Scientist: The target is bacterial small ribosomal subunit protein uS17: MTTATEQSESSKARNPLRGNKTGTVVTDNRDKSIVVAIDFQFRHAKYGKLLRRTTKLHVHDENNEARTGDKVEIANCRPISKTKSWRLVKITVQAPQD

The starting minibinder is: GSESEEEALFFRAMRYMDAMQRVVENYKEENPGSEDANEAQNALIDAMQSGDIEELLRRFEEIIERFGLRAAFEAALAAQ

Here is the predicted structure of the unmutated complex.
């Protein structure tokens, strides 16, 4: 499978976008580099206690369009650097600019 | 009682999540451009998005086995 998903293209090609993640921008450096926090929640089935965790990802923002507080969609890509293997897809909710 | 068992499970999940995040981060750093390292990170994020601790831990085991990360995982746990 070294080429694009030729096998079952109509059914599989649309599914690569399922791997996109959503998160909140927590750092923008205006150098095509942002940090996006993804929040996770875990509920124990019997106890109902809630466990929360956050993961921060280094994301490439080619056009410097994202700002701290924006909610964004990101996609995995081939690593641009040791830490950046994600790219900005779009801003889904823009934070207040004041 | 069961309160004690729940706390132990949550603490284990917290330690395992911290260790797995470190392991996958190091795997990517040691293997720049690797498709396997990217797949491991995607699988880790998917496991953490499952929303259930028991499924989380099962998926962590699958990631460890699939990408051969057992030694690194045990070292990360011991370093805590």
């Amino acid at each position: 499978m070294t080429t694009a998903t030729e096998q079952s293209e109509s059914s599989k090609a649309r599914n690569p976008l399922r791997g996109n993640k959503t998160g909140t921008v927590v750092t923008d450096n205006r150098d095509k580099s942002i940090v996006v926090a993804i929040d996770f929640q875990f509920r124990h089935a019997k106890y109902g206690k809630l466990l929360r965790r956050t993961t921060k990802l280094h994301v490439h923002d080619e056009n410097n369009e994202a700002r701290t507080g924006d909610k964004v969609e990101i996609a995995n890509c081939r690593p641009i650097s040791k830490t950046k293997s994600w790219r900005l897809v779009k801003i889904t909710v823009q934070a207040p600019q004041d | 009682g069961s309160e004690s068992e729940e706390e132990a499970l949550f603490f284990r999940a917290m330690r395992y999540m911290d260790a797995m995040q470190r392991v996958v981060e190091n795997y990517k750093e040691e293997n720049p451009g690797s498709e396997d390292a990217n797949e491991a990170q995607n699988a880790l994020i998917d496991a953490m998005q499952s929303g259930d601790i028991e499924e989380l831990l099962r998926r962590f085991e699958e990631i460890i086995e699939r990408f051969g990360l057992r030694a690194a995982f045990e070292a990360a746990l011991a370093a805590q």

Colleague: Every structure and binding outcome here is computed, not measured.

Scientist: Does the binder mutation D18N enhance affinity, reduce it, or neither?

Colleague: It is predicted to be neutral. On helix 1, a salt bridge to target R53 becomes a hydrogen bond, suggesting that an uncharged polar partner suffices. The starting design remains the baseline.

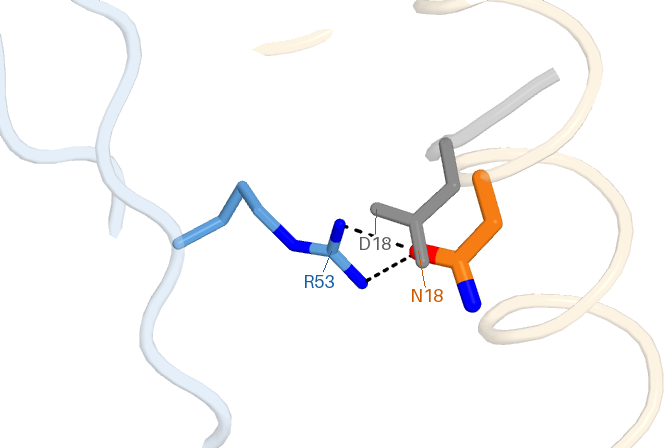
D18N beside target R53, with the old side chain gray, the new one orange and target residues blue. Dashes in these pictures mark polar contacts in a single prediction; the description keeps to bonds found in a majority of the models.

Scientist: How would you characterise E6D/M14L/L56F?

Colleague: Predicted binding is unchanged, so the baseline stays. The shorter D6 loses a hydrogen bond to target H44 but still rests against it. L14 and F56 keep contact with target L51 and F42 respectively, plausibly because both remain hydrophobic.

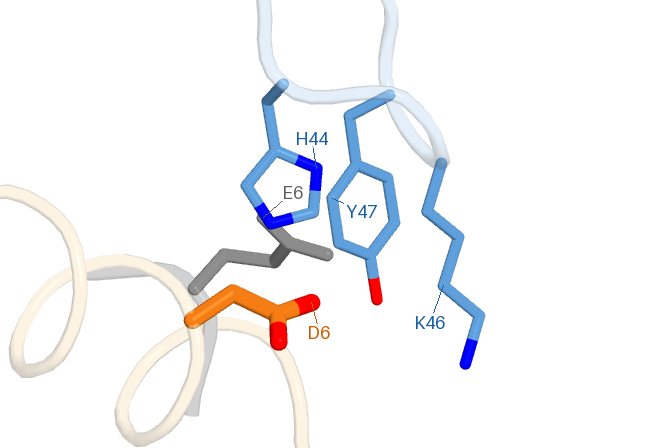
E6D with target H44, K46 and Y47.

Scientist: Is I45V/Q49A/L56T stronger or weaker than the baseline?

Colleague: Stronger, as modelled, and it becomes the baseline. On helix 2, V45 loses target K21 but keeps F40, L57 and W86, while A49 still meets target F40. On helix 3, T56 retains target F42. Smaller side chains may fit this hydrophobic surface better, though no mutation can be credited alone.

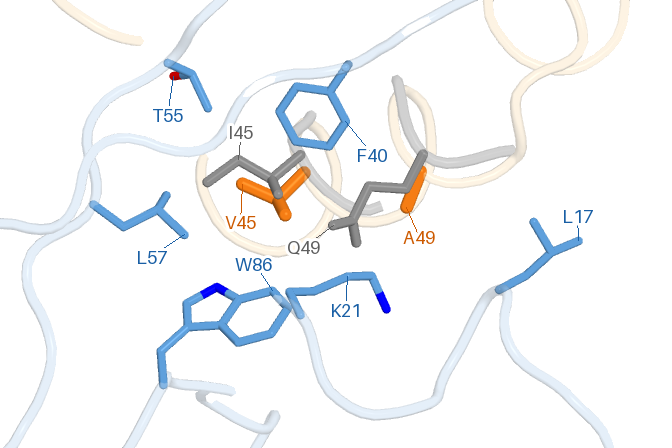
I45V and Q49A, with the old binder overlaid on the new pose, near target K21, F40, L57 and W86.

Scientist: Might N42A bind more poorly?

Colleague: No, it is expected to bind better, and it carries forward. This helix 2 position trades a hydrogen bond to target W86 for packing against target R18, which binder D46 now also lies against. The small alanine may give that arginine room.

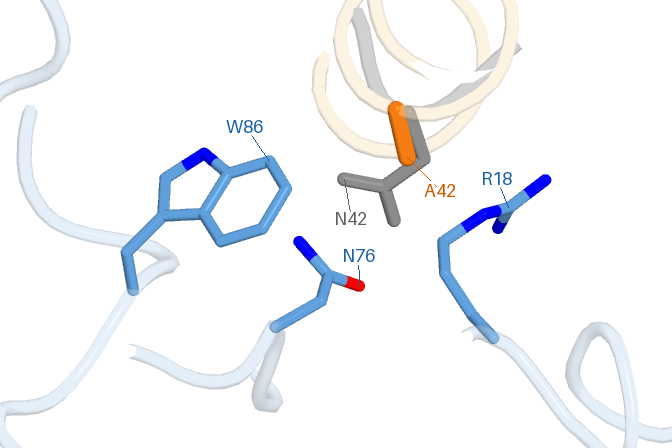
N42A, with the old binder overlaid on the new pose, near target R18, N76 and W86.

Scientist: How would you classify M14Y/A42Y/G51I?

Colleague: As greatly reducing predicted affinity. In the baseline, which stays, M14 contacts target L51 and R53, A42 meets target R18, and loop residue G51 makes a backbone hydrogen bond with target R43. The candidate cannot be placed reliably on the target, so crowding by the larger side chains is only a guess.

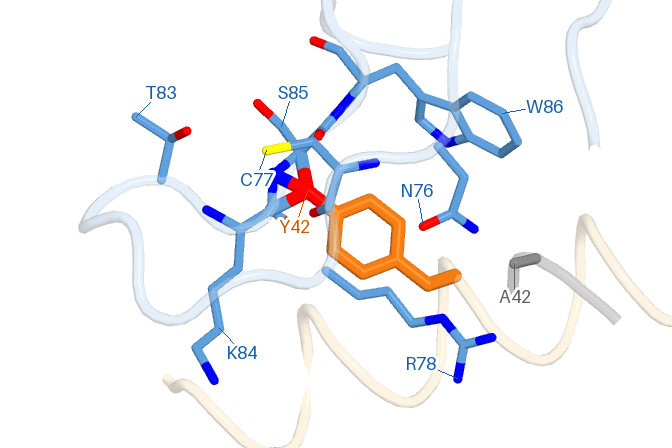
A42Y with target residues including N76, R78 and W86.

Scientist: What is the outcome of E6K/Q41L/R66N?

Colleague: Impaired binding is predicted, so it is dropped. L41 keeps target L57 but cannot make glutamine's hydrogen bond to target W86. K6 only grazes target Y47 and the like-charged K46, and position 66 has no stable contact either way. Either of the first two mutations could be responsible.

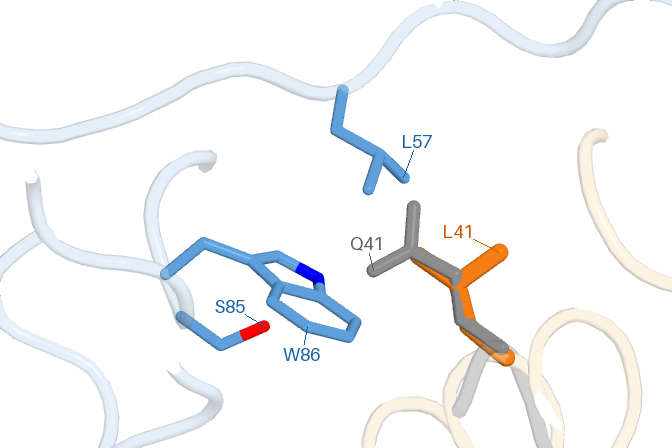
Q41L with target L57, S85 and W86.

Scientist: Is D46T a stronger or weaker binder?

Colleague: Weaker in the predictions, so D46 stays. From helix 2, the aspartate forms salt bridges with target R18 and K21, whereas threonine makes no lasting contact. This basic patch appears to need a negative charge.

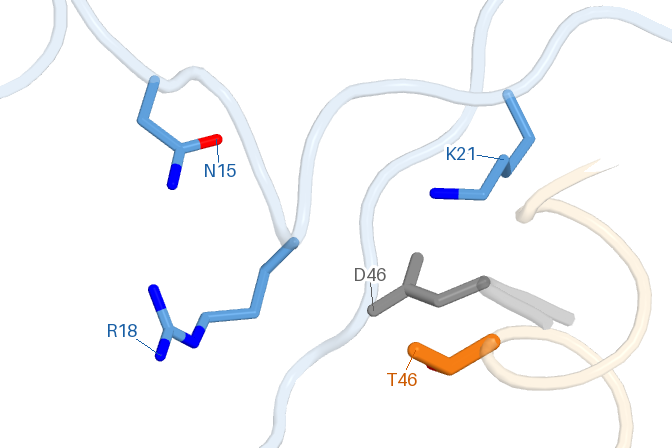
D46T with target N15, R18 and K21.

Scientist: Would you expect poorer binding from M14D/G33Y/N38F?

Colleague: No, similar binding is expected. D14 adds a salt bridge to target R53, loop residue Y33 swaps a backbone hydrogen bond with target K82 for packing, and F38 spreads across target P79 and K82 through S85. The extra contacts bring no net gain, and the baseline holds.

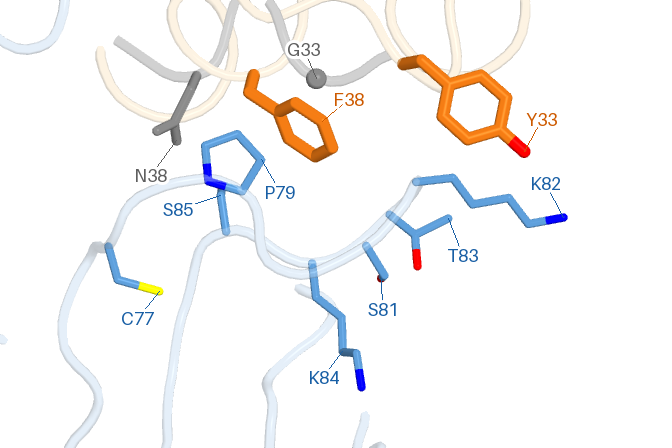
N38F and G33Y with target residues including P79, K82 and S85.

Scientist: Is E6W/A42E/E54Q enhancing, reducing or neutral?

Colleague: Affinity-reducing, by prediction, so it is set aside. W6 covers target H44, Y47 and K49, and E42 pairs with target R78. However, Q54 loses the hydrogen bond to target H44, and binder D46 loses target R18. Those losses may outweigh the gains.

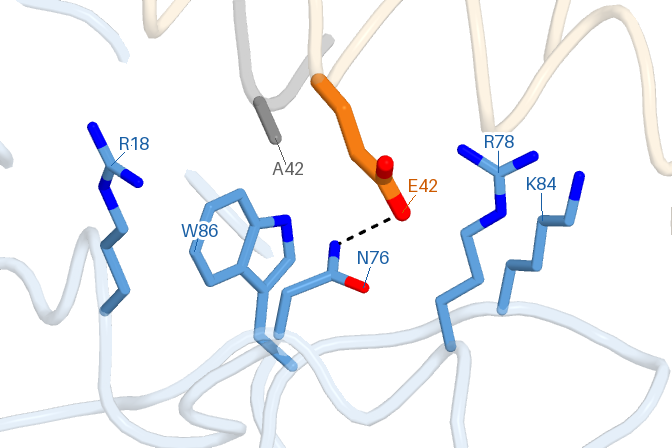
A42E with target R18, N76, R78, K84 and W86.

Scientist: How does F10I affect binding?

Colleague: Computed binding is unchanged, and F10 stays. This helix 1 position exchanges contact with target H44 and K49 for target L51, so one packing arrangement may substitute for another.

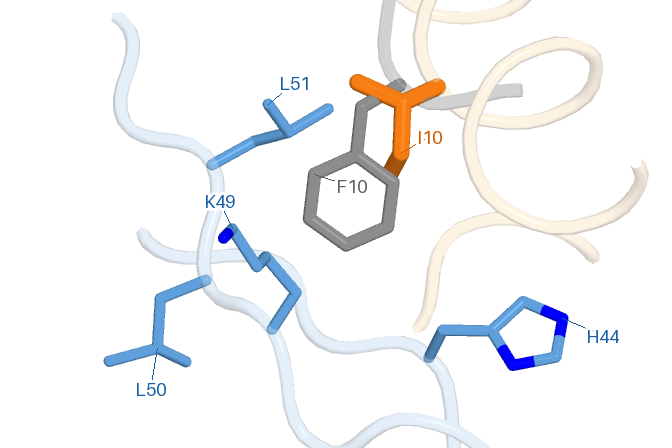
F10I with target H44, K49, L50 and L51.

Scientist: Does I53E come out stronger or weaker?

Colleague: Weaker, as modelled, so I53 is kept. On helix 3, it nestles against target F42, R43, H44 and L51, with a backbone hydrogen bond to R43. Glutamate merely brushes F42, and binder M48 and T56 lose that ring too. A charge probably suits this hydrophobic cluster poorly.

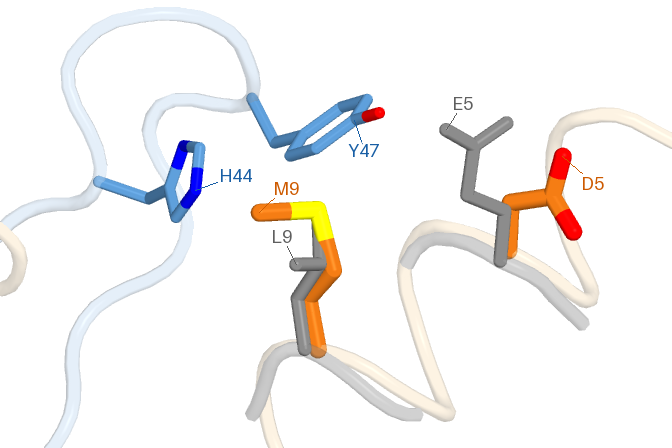
L9M and E5D with target H44 and Y47.

Scientist: Might E5D/L9M/E39P bind more poorly?

Colleague: Yes, poorer binding is expected against that same baseline, which stays; in order, this candidate comes just before I53E. D5 loses a faint contact with target Y47, and M9 adds target H44. Binder positions 39 and 46 both lose their salt bridges to target R18. Proline may also distort helix 2, though its effect is not isolated.

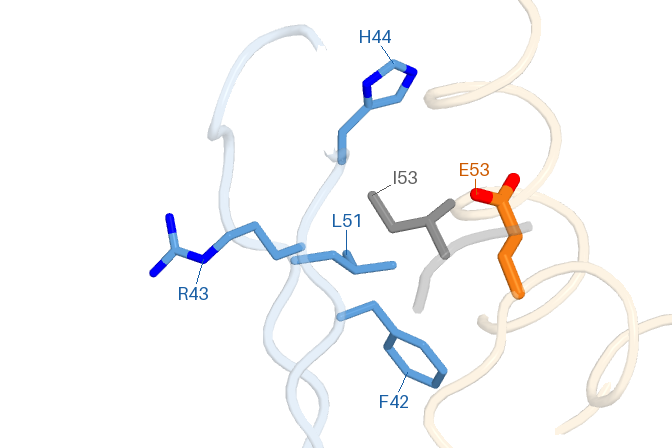
I53E with target F42, R43, H44 and L51.

Scientist: How would you classify F10V?

Colleague: Neutral for predicted affinity, and not adopted. Valine gives up target H44 and K49 and hardly reaches L51, suggesting that the ring at binder position 10 is dispensable.

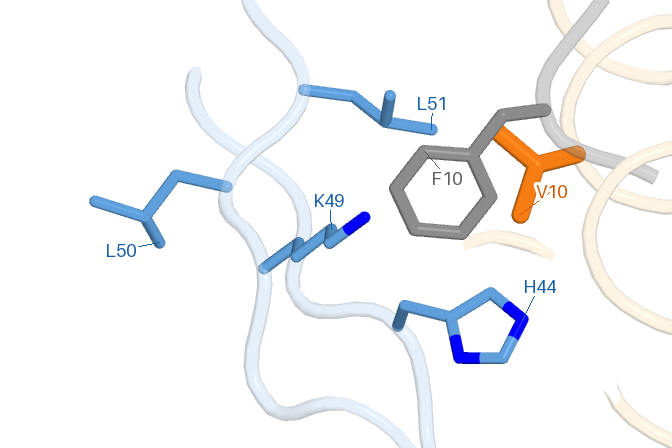
F10V with target H44, K49, L50 and L51.

Scientist: How would you characterise M14G?

Colleague: Predicted binding improves, making this the baseline. Glycine keeps the backbone hydrogen bond to target R53 but loses target L51. Binder F10 now meets L51, and binder E6 meets target H44. Helix 1 may settle differently, but the contacts do not clearly explain the gain.

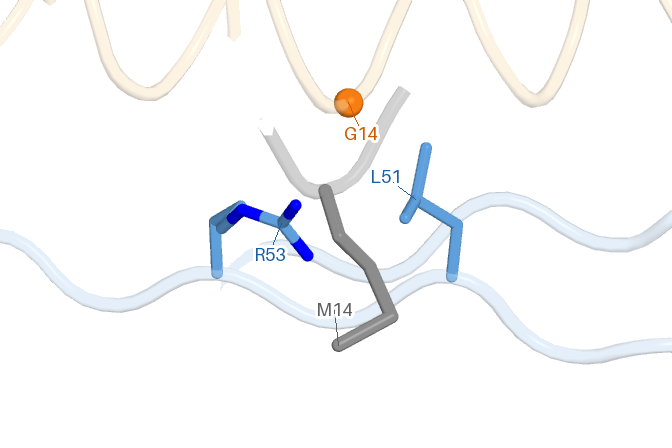
M14G with target L51 and R53.

Scientist: Is S50T stronger or weaker than that baseline?

Colleague: Neither; it is predicted to be about on par, so S50 stays. At this end of helix 2, neither side chain consistently touches the target.

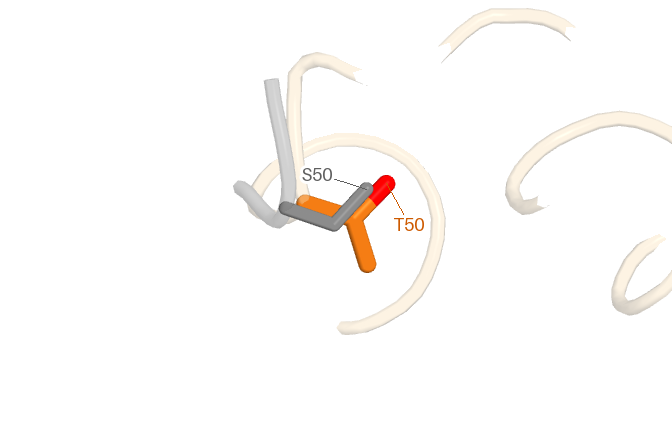
S50T, with no target residue near enough to draw.

Scientist: Might F10I/K28Q/E39Y bind more poorly?

Colleague: Yes, weaker binding is expected, so it is dropped. I10 keeps target H44 but loses L51, and position 28 remains marginal. Y39 lies against target P16 and L17 instead of pairing with R18, which binder A42 and D46 also lose. Releasing that arginine is again a plausible cause.

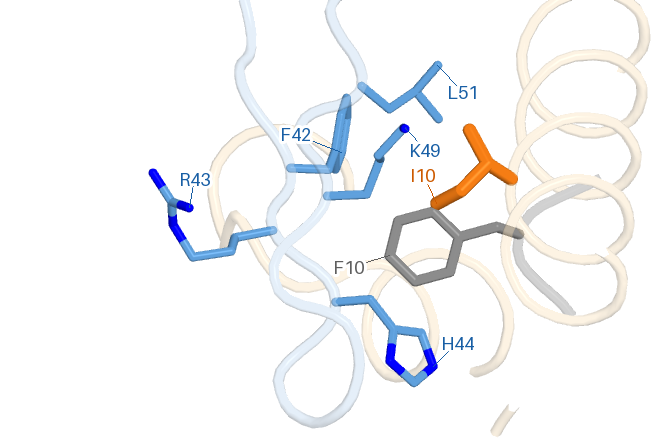
F10I with target F42, R43, H44, K49 and L51.

Scientist: Does A42F enhance affinity, reduce it, or neither?

Colleague: It reduces predicted affinity, so A42 stays. Phenylalanine keeps target R18 and adds N76, S85 and W86, but binder G33 loses its backbone hydrogen bond to target K82. The bulky ring may push the neighbouring interface out of place.

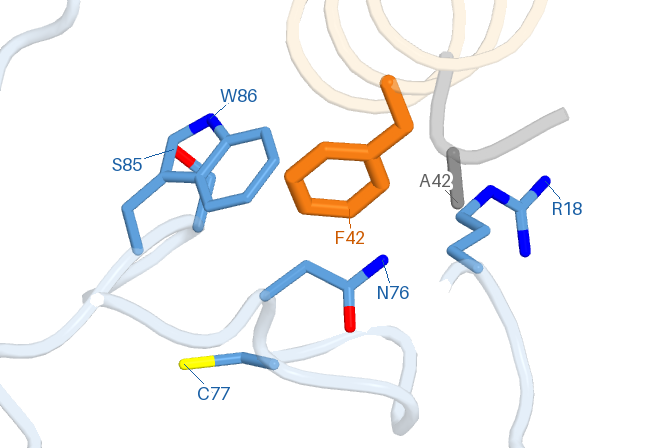
A42F with target R18, N76, C77, S85 and W86.

Scientist: Which design is best overall?

Colleague: M14G/N42A/I45V/Q49A/L56T, predicted to bind far better than the start, with a confidently modelled interface: GSESEEEALFFRAGRYMDAMQRVVENYKEENPGSEDANEAQAALVDAMASGDIEETLRRFEEIIERFGLRAAFEAALAAQ

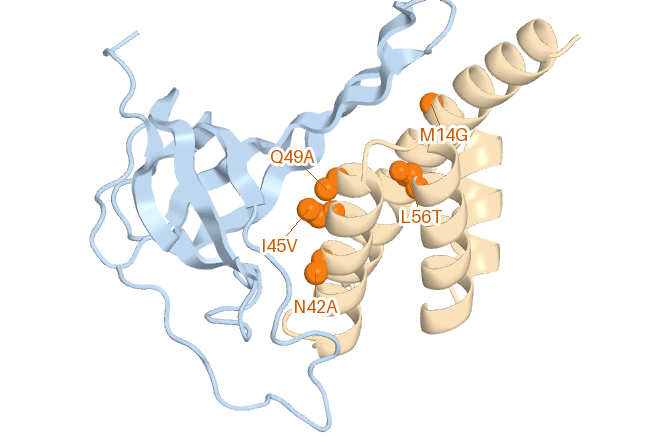
The final complex, with the target pale blue, the binder pale orange and side chains that differ from the start as orange spheres.

Scientist: What does this target want from a binder?

Colleague: The predictions favor a hydrophobic centre, with binder M17, M48 and I53 around target F42, and compact V45 and A49 on target F40. They favor acidic residues at binder positions 39 and 46 facing target R18, with D46 also reaching target K21, and probably a hydrogen-bonding residue at 41 for target W86. Small residues do best at binder positions 14 and 42, while 10, 18 and 50 tolerate the conservative changes tried. The predictions argue against bulk at 42, a negative charge at 53, and mutations that break the salt bridges to target R18.